Shaping a minibinder for a phage coil containing protein

A tyrosine on a loop of the target lies against both helices of the starting binder. Around it spreads a mixed surface of tryptophan, proline and isoleucine, with many arginines and lysines. The target is a coil containing protein from unclassified Caudoviricetes, possibly a single domain of it, and the binder has 76 residues. Every structure and change in binding here is computed rather than measured.

Target: MYGIENKQEAVVIAKKVVSIFGGGHKTVMLMLEFAATETHLGTYPDRHPEKWGVGLTQFDQIRFDDVVNRTRGRNRRLLKQFFGYDLNSIKLADLADDALLAFCMTRLALKLVPESNPTTVSGRAHFWKKWWNTYHPNAKGTIEEYLDDVENHMPMVVA

Starting binder: NEDFNPDDNLTDEERIIGNYVFLFQWHHHGSKEIPGLADKSAKEILDIFLALLKKEHGLSDDMLEKIRKAILKKIQ

Predicted complex (target, then binder):
Amino acid sequence: MYGIENKQEAVVIAKKVVSIFGGGHKTVMLMLEFAATETHLGTYPDRHPEKWGVGLTQFDQIRFDDVVNRTRGRNRRLLKQFFGYDLNSIKLADLADDALLAFCMTRLALKLVPESNPTTVSGRAHFWKKWWNTYHPNAKGTIEEYLDDVENHMPMVVA
Amino acid sequence: NEDFNPDDNLTDEERIIGNYVFLFQWHHHGSKEIPGLADKSAKEILDIFLALLKKEHGLSDDMLEKIRKAILKKIQ
Repeated sequence: MYGIENKQEAVVIAKKVVSIFGGGHKTVMLMLEFAATETHLGTYPDRHPEKWGVGLTQFDQIRFDDVVNRTRGRNRRLLKQFFGYDLNSIKLADLADDALLAFCMTRLALKLVPESNPTTVSGRAHFWKKWWNTYHPNAKGTIEEYLDDVENHMPMVVA
Repeated sequence: NEDFNPDDNLTDEERIIGNYVFLFQWHHHGSKEIPGLADKSAKEILDIFLALLKKEHGLSDDMLEKIRKAILKKIQ
């Protein structure tokens, strides 16, 4: 589901993405927690057929286009060199069943947010609400829901 | 800073403004699905958005004006 067989596969992919683009353990956790609250780390196979989002972290077209439009230079080259993706050629729909692409796009979106990735789970919940689940009619998630989803759906992640 | 680095020649201020331009696009798109907002002009929605930013993000009036100018340039 979403291009993973299990939650540990998502951990491996998120770590690989961060090893290339940076951000350390806190950024691995942030991306996995996004996937936990958005799709229960891919265990929710038909969460909301009418949702705006596509893939493990639920990208919409506007956020996808923002990453494409504002990712330049070295980050575009790293994406192509290490993962084979060309931002000019991929489409939003490609995130639906490609977990590596979904985490790459998530990591690149996080590079555009002008705030450091938080080191605590509570800080990451607030970060998610401030920058990800915000200012859209379908952005109705709460800090409490994020924390419950992390408690229920995050696997063990070794630093 | 590896956390947020779009790898461009922009200043930190330019990156900040660009992110709020993106957030406005998202807010404006979503407003078309909200009764009471769906019929408002882009400029009216911009006023609402900037008021939310002032309240929730603690931005200075100077920064809010720079964001307003950048958004107005995009929607012309």

Each step makes replacements in the baseline, the best binder so far, and is compared with it. Replacements carry forward only when they produce a new baseline.

What do F4D and F22I do? The binder's loop residue F4 rests against target K111 and V113 through S116, while F22, on the first helix, covers target I62, R63 and D66.

Result: predicted binding is about unchanged. D4 forms salt bridges with target R107 and K111, and I22 still meets target I62 and D66. Charge pairing may make up for lost packing.

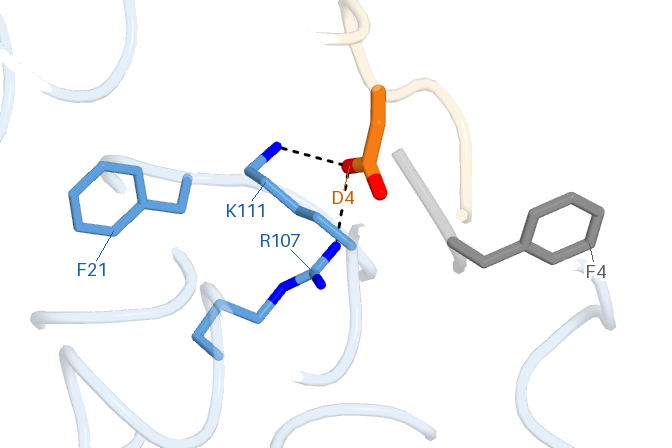
F4D near target R107 and K111, with the old binder overlaid on the new pose, the old side chain gray, the new one orange and target residues blue. In every panel, a dashed line is a polar contact in that particular model; the description keeps to bonds found in a majority of the models.

What about F22D with E33M? The first removes the ring lying across target I62, R63 and D66, while the binder's E33 has no steady partner.

Result: this is a far poorer predicted binder, and it cannot be placed reliably on the target. An aspartate probably sits badly between the target's greasy I62 and acidic D66, although E33M may contribute.

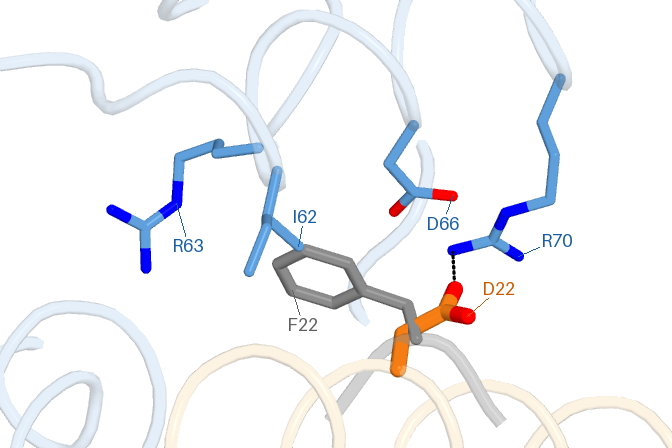
F22D beside target I62, R63, D66 and R70.

How do D3G and H27F fare? The binder's D3 pairs with target K26 and hydrogen bonds to target R107 and N117. H27, on the first helix, leans on the target's loop tyrosine, Y135.

Result: predicted binding is reduced, with no dependable pose. Glycine removes a charge and may loosen the loop, but its effect cannot be separated from that of H27F.

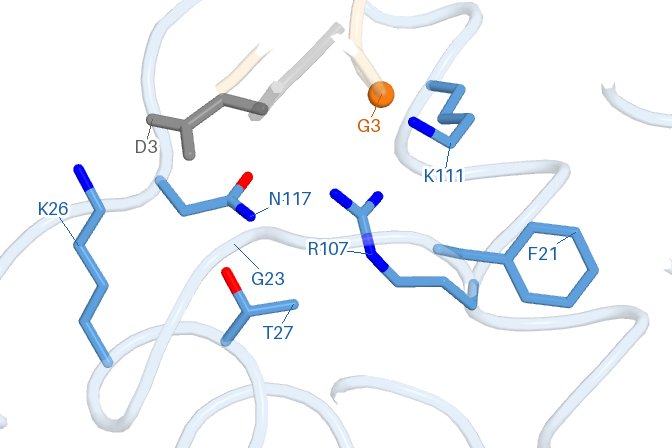
D3G overlaid on the earlier pose, near target K26, R107 and N117.

What follows from F4M and L52V? F4 lies along the target stretch around P114, and L52, on the second helix, touches target Y135.

Result: the calculation has no real preference. M4 keeps target P114 and E115, V52 loses steady contact, and the binder's E56 drops its hydrogen bond to target Y135. These second-helix contacts appear dispensable here.

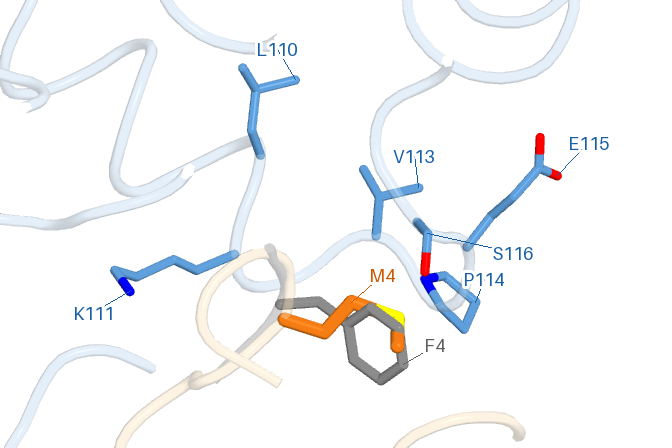
F4M beside target K111, P114 and E115.

What if two loop residues become glutamine, D3Q and N5Q? D3 has its salt bridge to target K26, and the backbone of N5 hydrogen bonds to target N75.

Result: the variant is predicted to bind more weakly, and its placement is uncertain. Losing an acid near basic target residues is a plausible cause, though either replacement could be responsible.

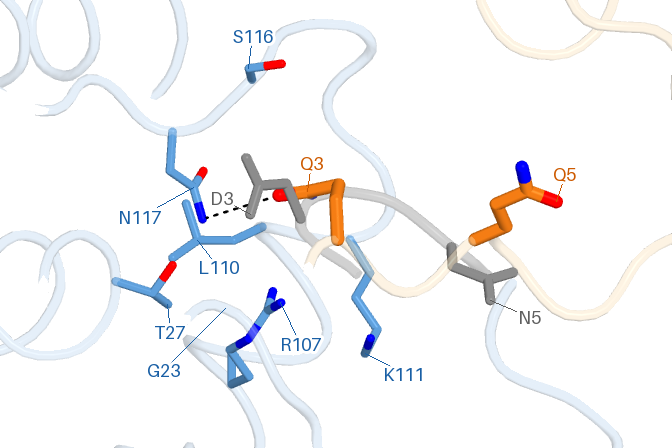
D3Q and N5Q near target R107, K111 and N117.

How does D3E combine with W26A? D3 pairs with the target's K26. The binder's W26, on the first helix, hydrogen bonds to target D60 and lies against target I62, R63, W132 and H136.

Result: predicted binding holds roughly level. E3 preserves the salt bridge, while A26 touches only target Y135. Unless D3E masks a loss, the tryptophan seems to add little despite its broad contact.

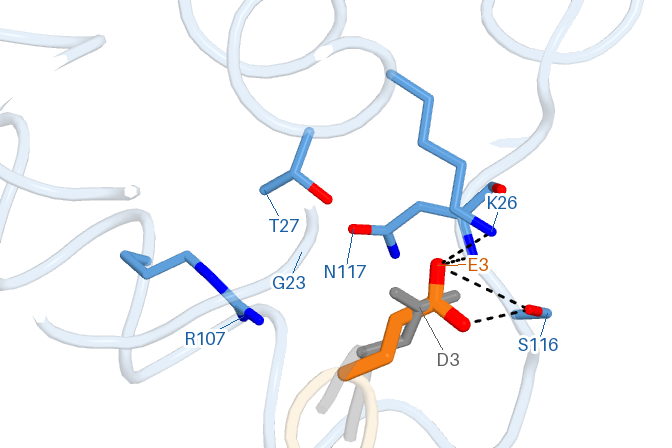
D3E beside target K26, R107, S116 and N117.

What does E2D do alone? The loop residue E2 touches target G22 and hydrogen bonds to target G23, R107 and K111.

Result: there is little predicted change. D2 loses the bond to target G23 but keeps those to target R107 and K111. These use the binder's backbone, which may be why side chain length matters little.

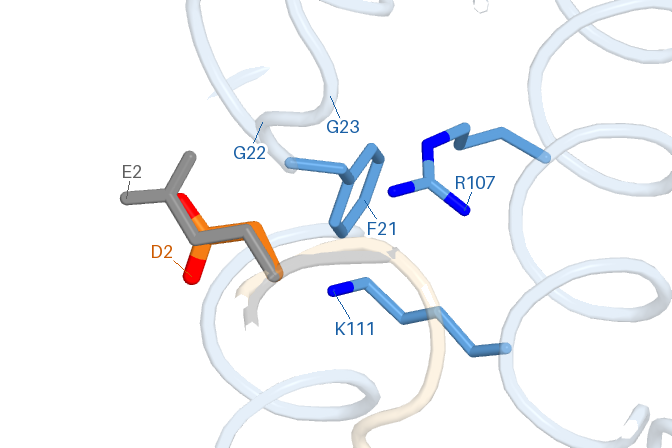
E2D near target G22, G23, R107 and K111.

And N5Y with D7N? In the binder's loop, N5 hydrogen bonds to target N75, and D7 to the backbone of target R74 and N75.

Result: the pair is disfavored by the calculation, and no trustworthy pose emerges. The tyrosine's bulk or the loss of an acid beside target R74 could explain it.

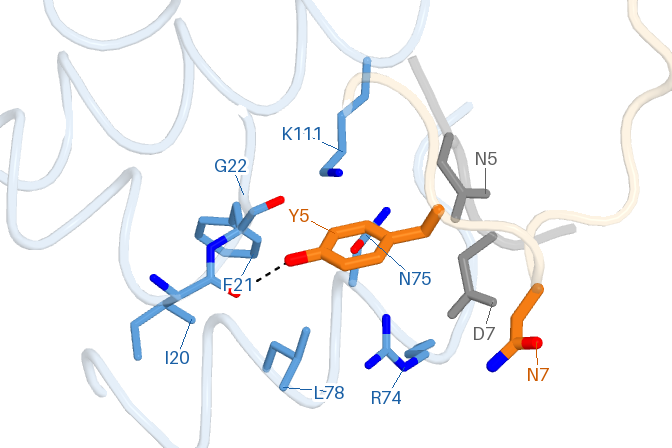
D7N and N5Y near target R74, N75 and K111.

What happens with N9D? This loop asparagine makes no lasting contact with the target.

Result: predicted binding is improved, and N9D enters the baseline. D9 lies against target R72 and hydrogen bonds to the backbone of target G73 and R74. This replacement alone earns the credit, probably because a carboxylate suits backbone amides flanked by arginines.

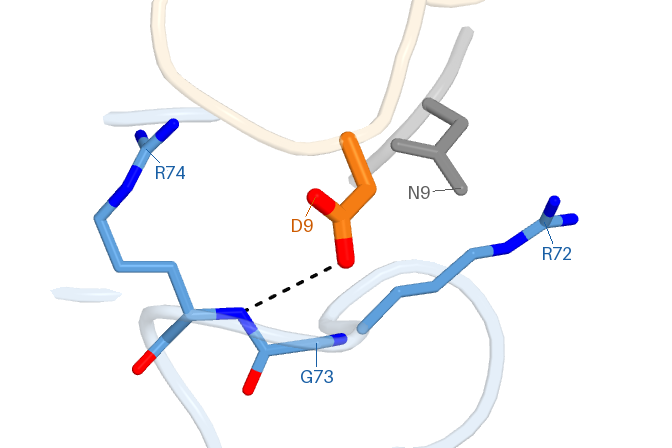
N9D beside target R72, G73 and R74, with the old binder overlaid on the new pose.

What do E2N and D9K bring? E2 now only grazes target G23, R107 and K111, while D9 holds the target's R72 to R74 stretch.

Result: predicted binding is sharply reduced. N2 makes backbone hydrogen bonds to target R107 and K111, but K9 has no stable contact. Repulsion between lysine and the target's arginines is likely, though E2N also removes a negative charge.

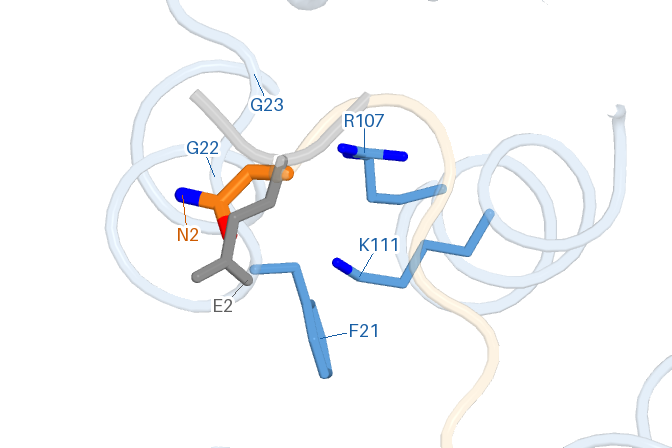
E2N near target G22, R107 and K111.

How do D7A and E56K compare? The loop's D7 now forms a salt bridge with target R74, and E56, on the second helix, hydrogen bonds to target Y135.

Result: the variant is strongly disfavored by the calculation, with no reliable pose. The E56 bond disappears in the F4M and L52V step without evident cost, which points toward D7A, but the charge reversal in E56K could also hurt.

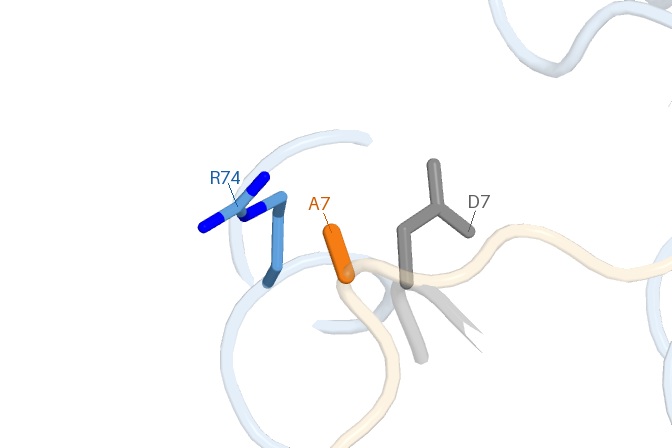
D7A beside target R74.

What comes of D12Q and W26K, both on the first helix? D12 has no regular partner, and W26 hydrogen bonds to target D60 while covering target I62, R63 and their neighbors.

Result: this is a better predicted binder, and both replacements join the baseline. Q12 brushes target P114. The binder's K26 forms a salt bridge with target D60 and rests on target I62. That pairing may outweigh repulsion from target R63 nearby, though D12Q could share the credit.

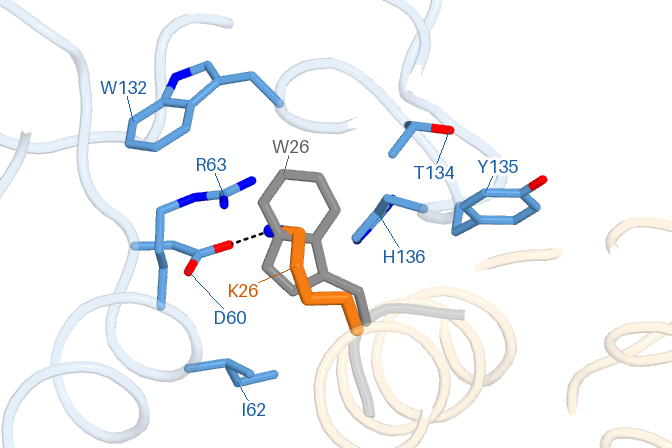
W26K among target D60, I62, R63 and H136.

Where do G18Y and K26Y lead? On the first helix, G18 scarcely reaches target R70, and K26 pairs with target D60.

Result: the design is predicted to bind much more weakly. Y18 meets target R70, and Y26 hydrogen bonds to target D60 and the backbone of target R63. The lost salt bridge or added bulk may matter, but the contacts do not explain so large a drop.

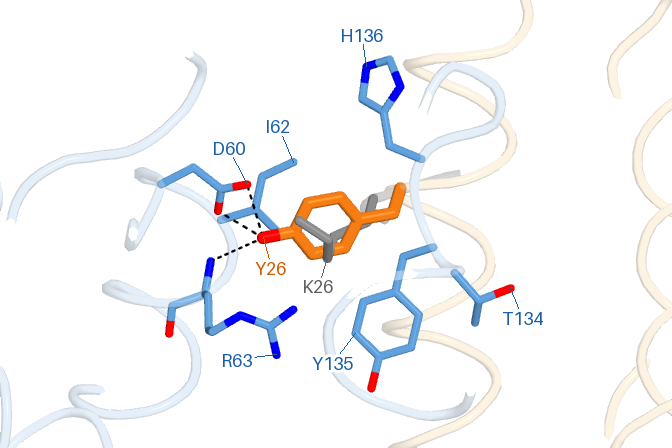
K26Y among target D60, I62, R63 and Y135.

What about G30D and L52F, one on each helix? G30 skims target H136 and P137, and L52 now only brushes target Y135.

Result: predicted binding stays about the same. D30 settles against target H136, F52 finds no steady partner, and the binder's H27 and E56 lose hydrogen bonds to target Y135. This edge of the interface seems tolerant.

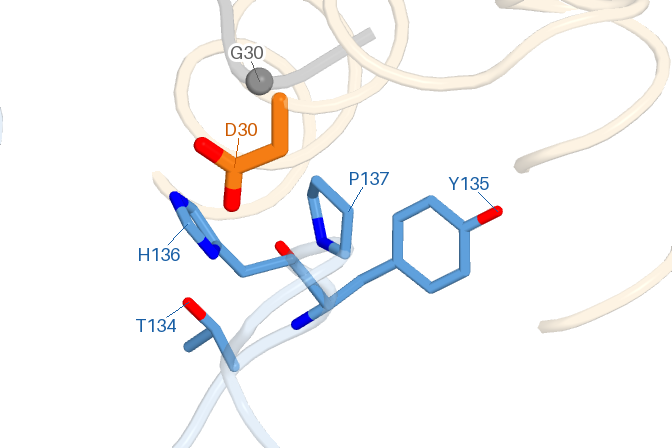
G30D near target Y135, H136 and P137.

How does E2D behave alongside F4I? The backbone of E2 hydrogen bonds to target R107, and F4 lies on target K111, V113 and P114.

Result: the pair is favored by the calculation and passes into the baseline. D2 hydrogen bonds to target S116, I4 hardly touches target K111, and the binder's N1 gains bonds to target L110, E115 and N117. The chain's tip appears to reseat itself. E2D alone is neutral on an earlier baseline, so F4I or the combination may be responsible.

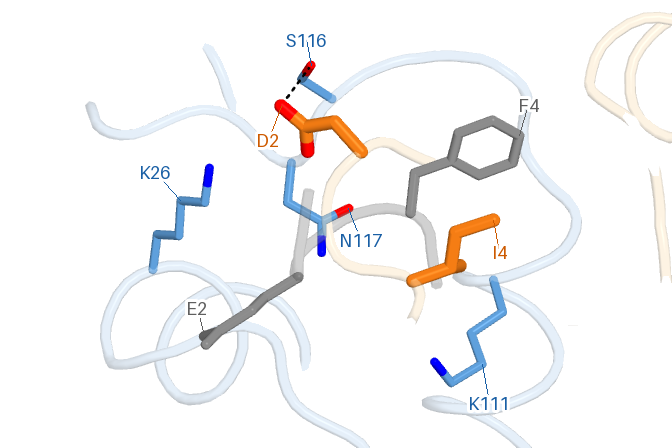
E2D and F4I near target K111, S116 and N117, with the old binder overlaid on the new pose.

What is the effect of D9M and E33V? The loop's D9 rests against target R72, and E33, on the first helix, lightly touches target W52.

Result: this is a poorer predicted binder. Neither new residue keeps steady contact, and the binder's D8 loses a salt bridge to target K111. That fits a preference for aspartate at binder position 9, although E33V is not tested separately.

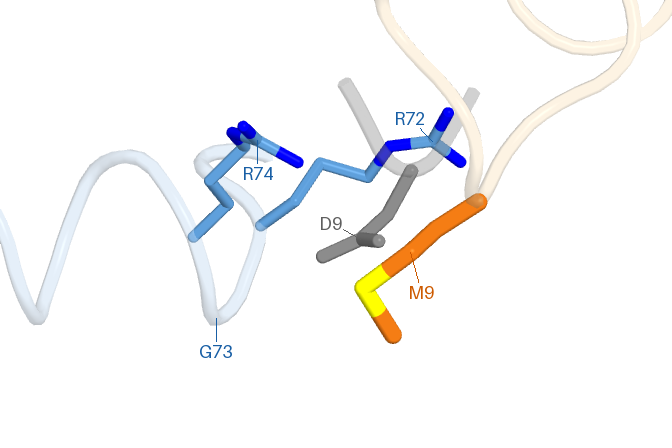
D9M beside target R72, G73 and R74.

What happens when first-helix neighbors change, in R15I and I16E? R15 hydrogen bonds to the backbone of target K111 and V113, and I16 sits on target P114.

Result: predicted binding is essentially unchanged. I15 touches target L112 and bonds through its backbone to target R70, while E16 stays on target P114. Contacts at the binder's tip also shift, and gains may offset losses.

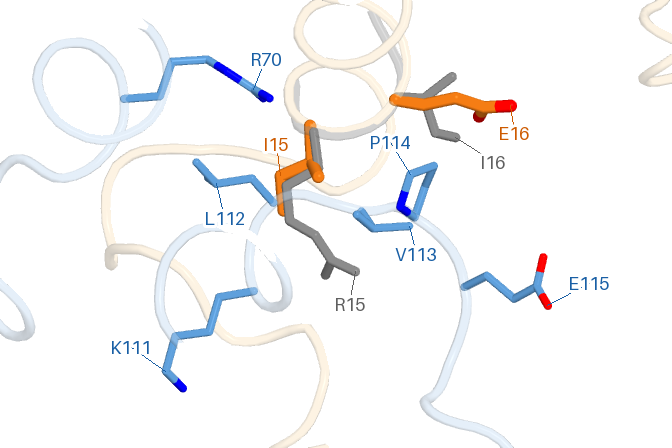
R15I and I16E near target R70, L112 and P114.

How do D8M and K26R fare? The loop's D8 hydrogen bonds to target N75 and pairs with target K111, while the binder's K26 pairs with target D60.

Result: predicted binding is greatly reduced. M8 has no lasting contact, and the binder's N1 loses its bonds to target L110, E115 and N117. R26 keeps the salt bridge and adds a hydrogen bond to target T134. Losing D8 is the likelier cause, though an arginine close to target R63 may also cost something.

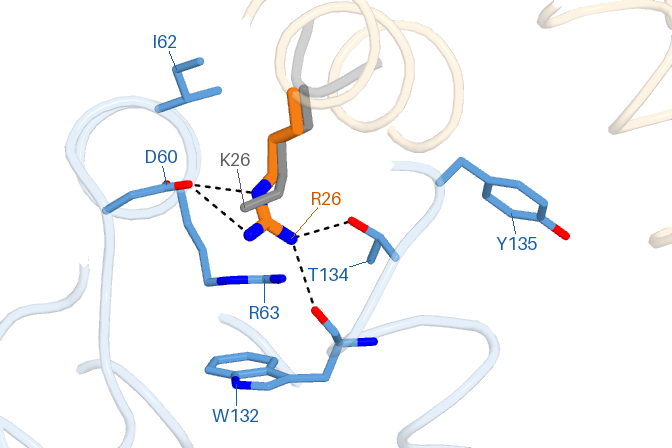
K26R among target D60, I62, R63 and T134.

The best design carries E2D, F4I, N9D, D12Q and W26K, and is a far better predicted binder than the start, with a confidently modelled interface.

Best design: NDDINPDDDLTQEERIIGNYVFLFQKHHHGSKEIPGLADKSAKEILDIFLALLKKEHGLSDDMLEKIRKAILKKIQ

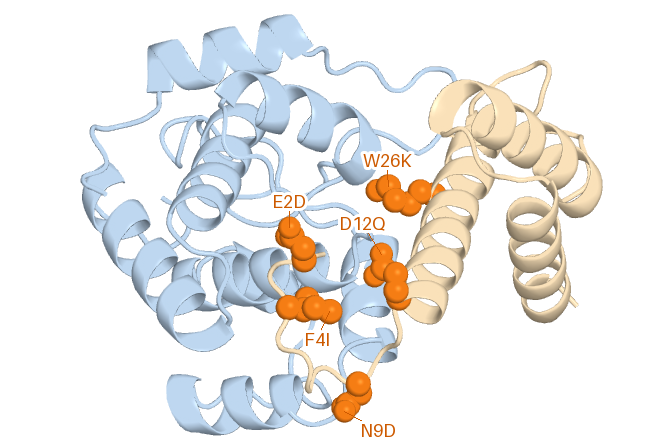
The whole final complex, with the target pale blue, the binder pale orange and side chains that differ from the start as orange spheres.

Above all, the predictions favor an acidic binder loop facing the target's R72, R74 and K111. Aspartate at binder position 9 has the clearest support, and paired replacements suggest keeping acids at 3, 7 and 8. Every variant that removes one of these charges is disfavored, so neutral or basic residues are best avoided there. Binder position 4 needs no aromatic ring, and isoleucine there is favored together with D2.

On the first helix, the predictions favor a hydrophobic residue over an acid at position 22, against target I62, and a lysine at 26, facing target D60. Both lessons come from paired replacements, as does the warning against tyrosines at 18 and 26 together. The binder's Y20, L23 and H57 cover target W131 but are never varied, and H27 holds target Y135. Binder positions 15, 16, 30 and 52 tolerate the replacements tried.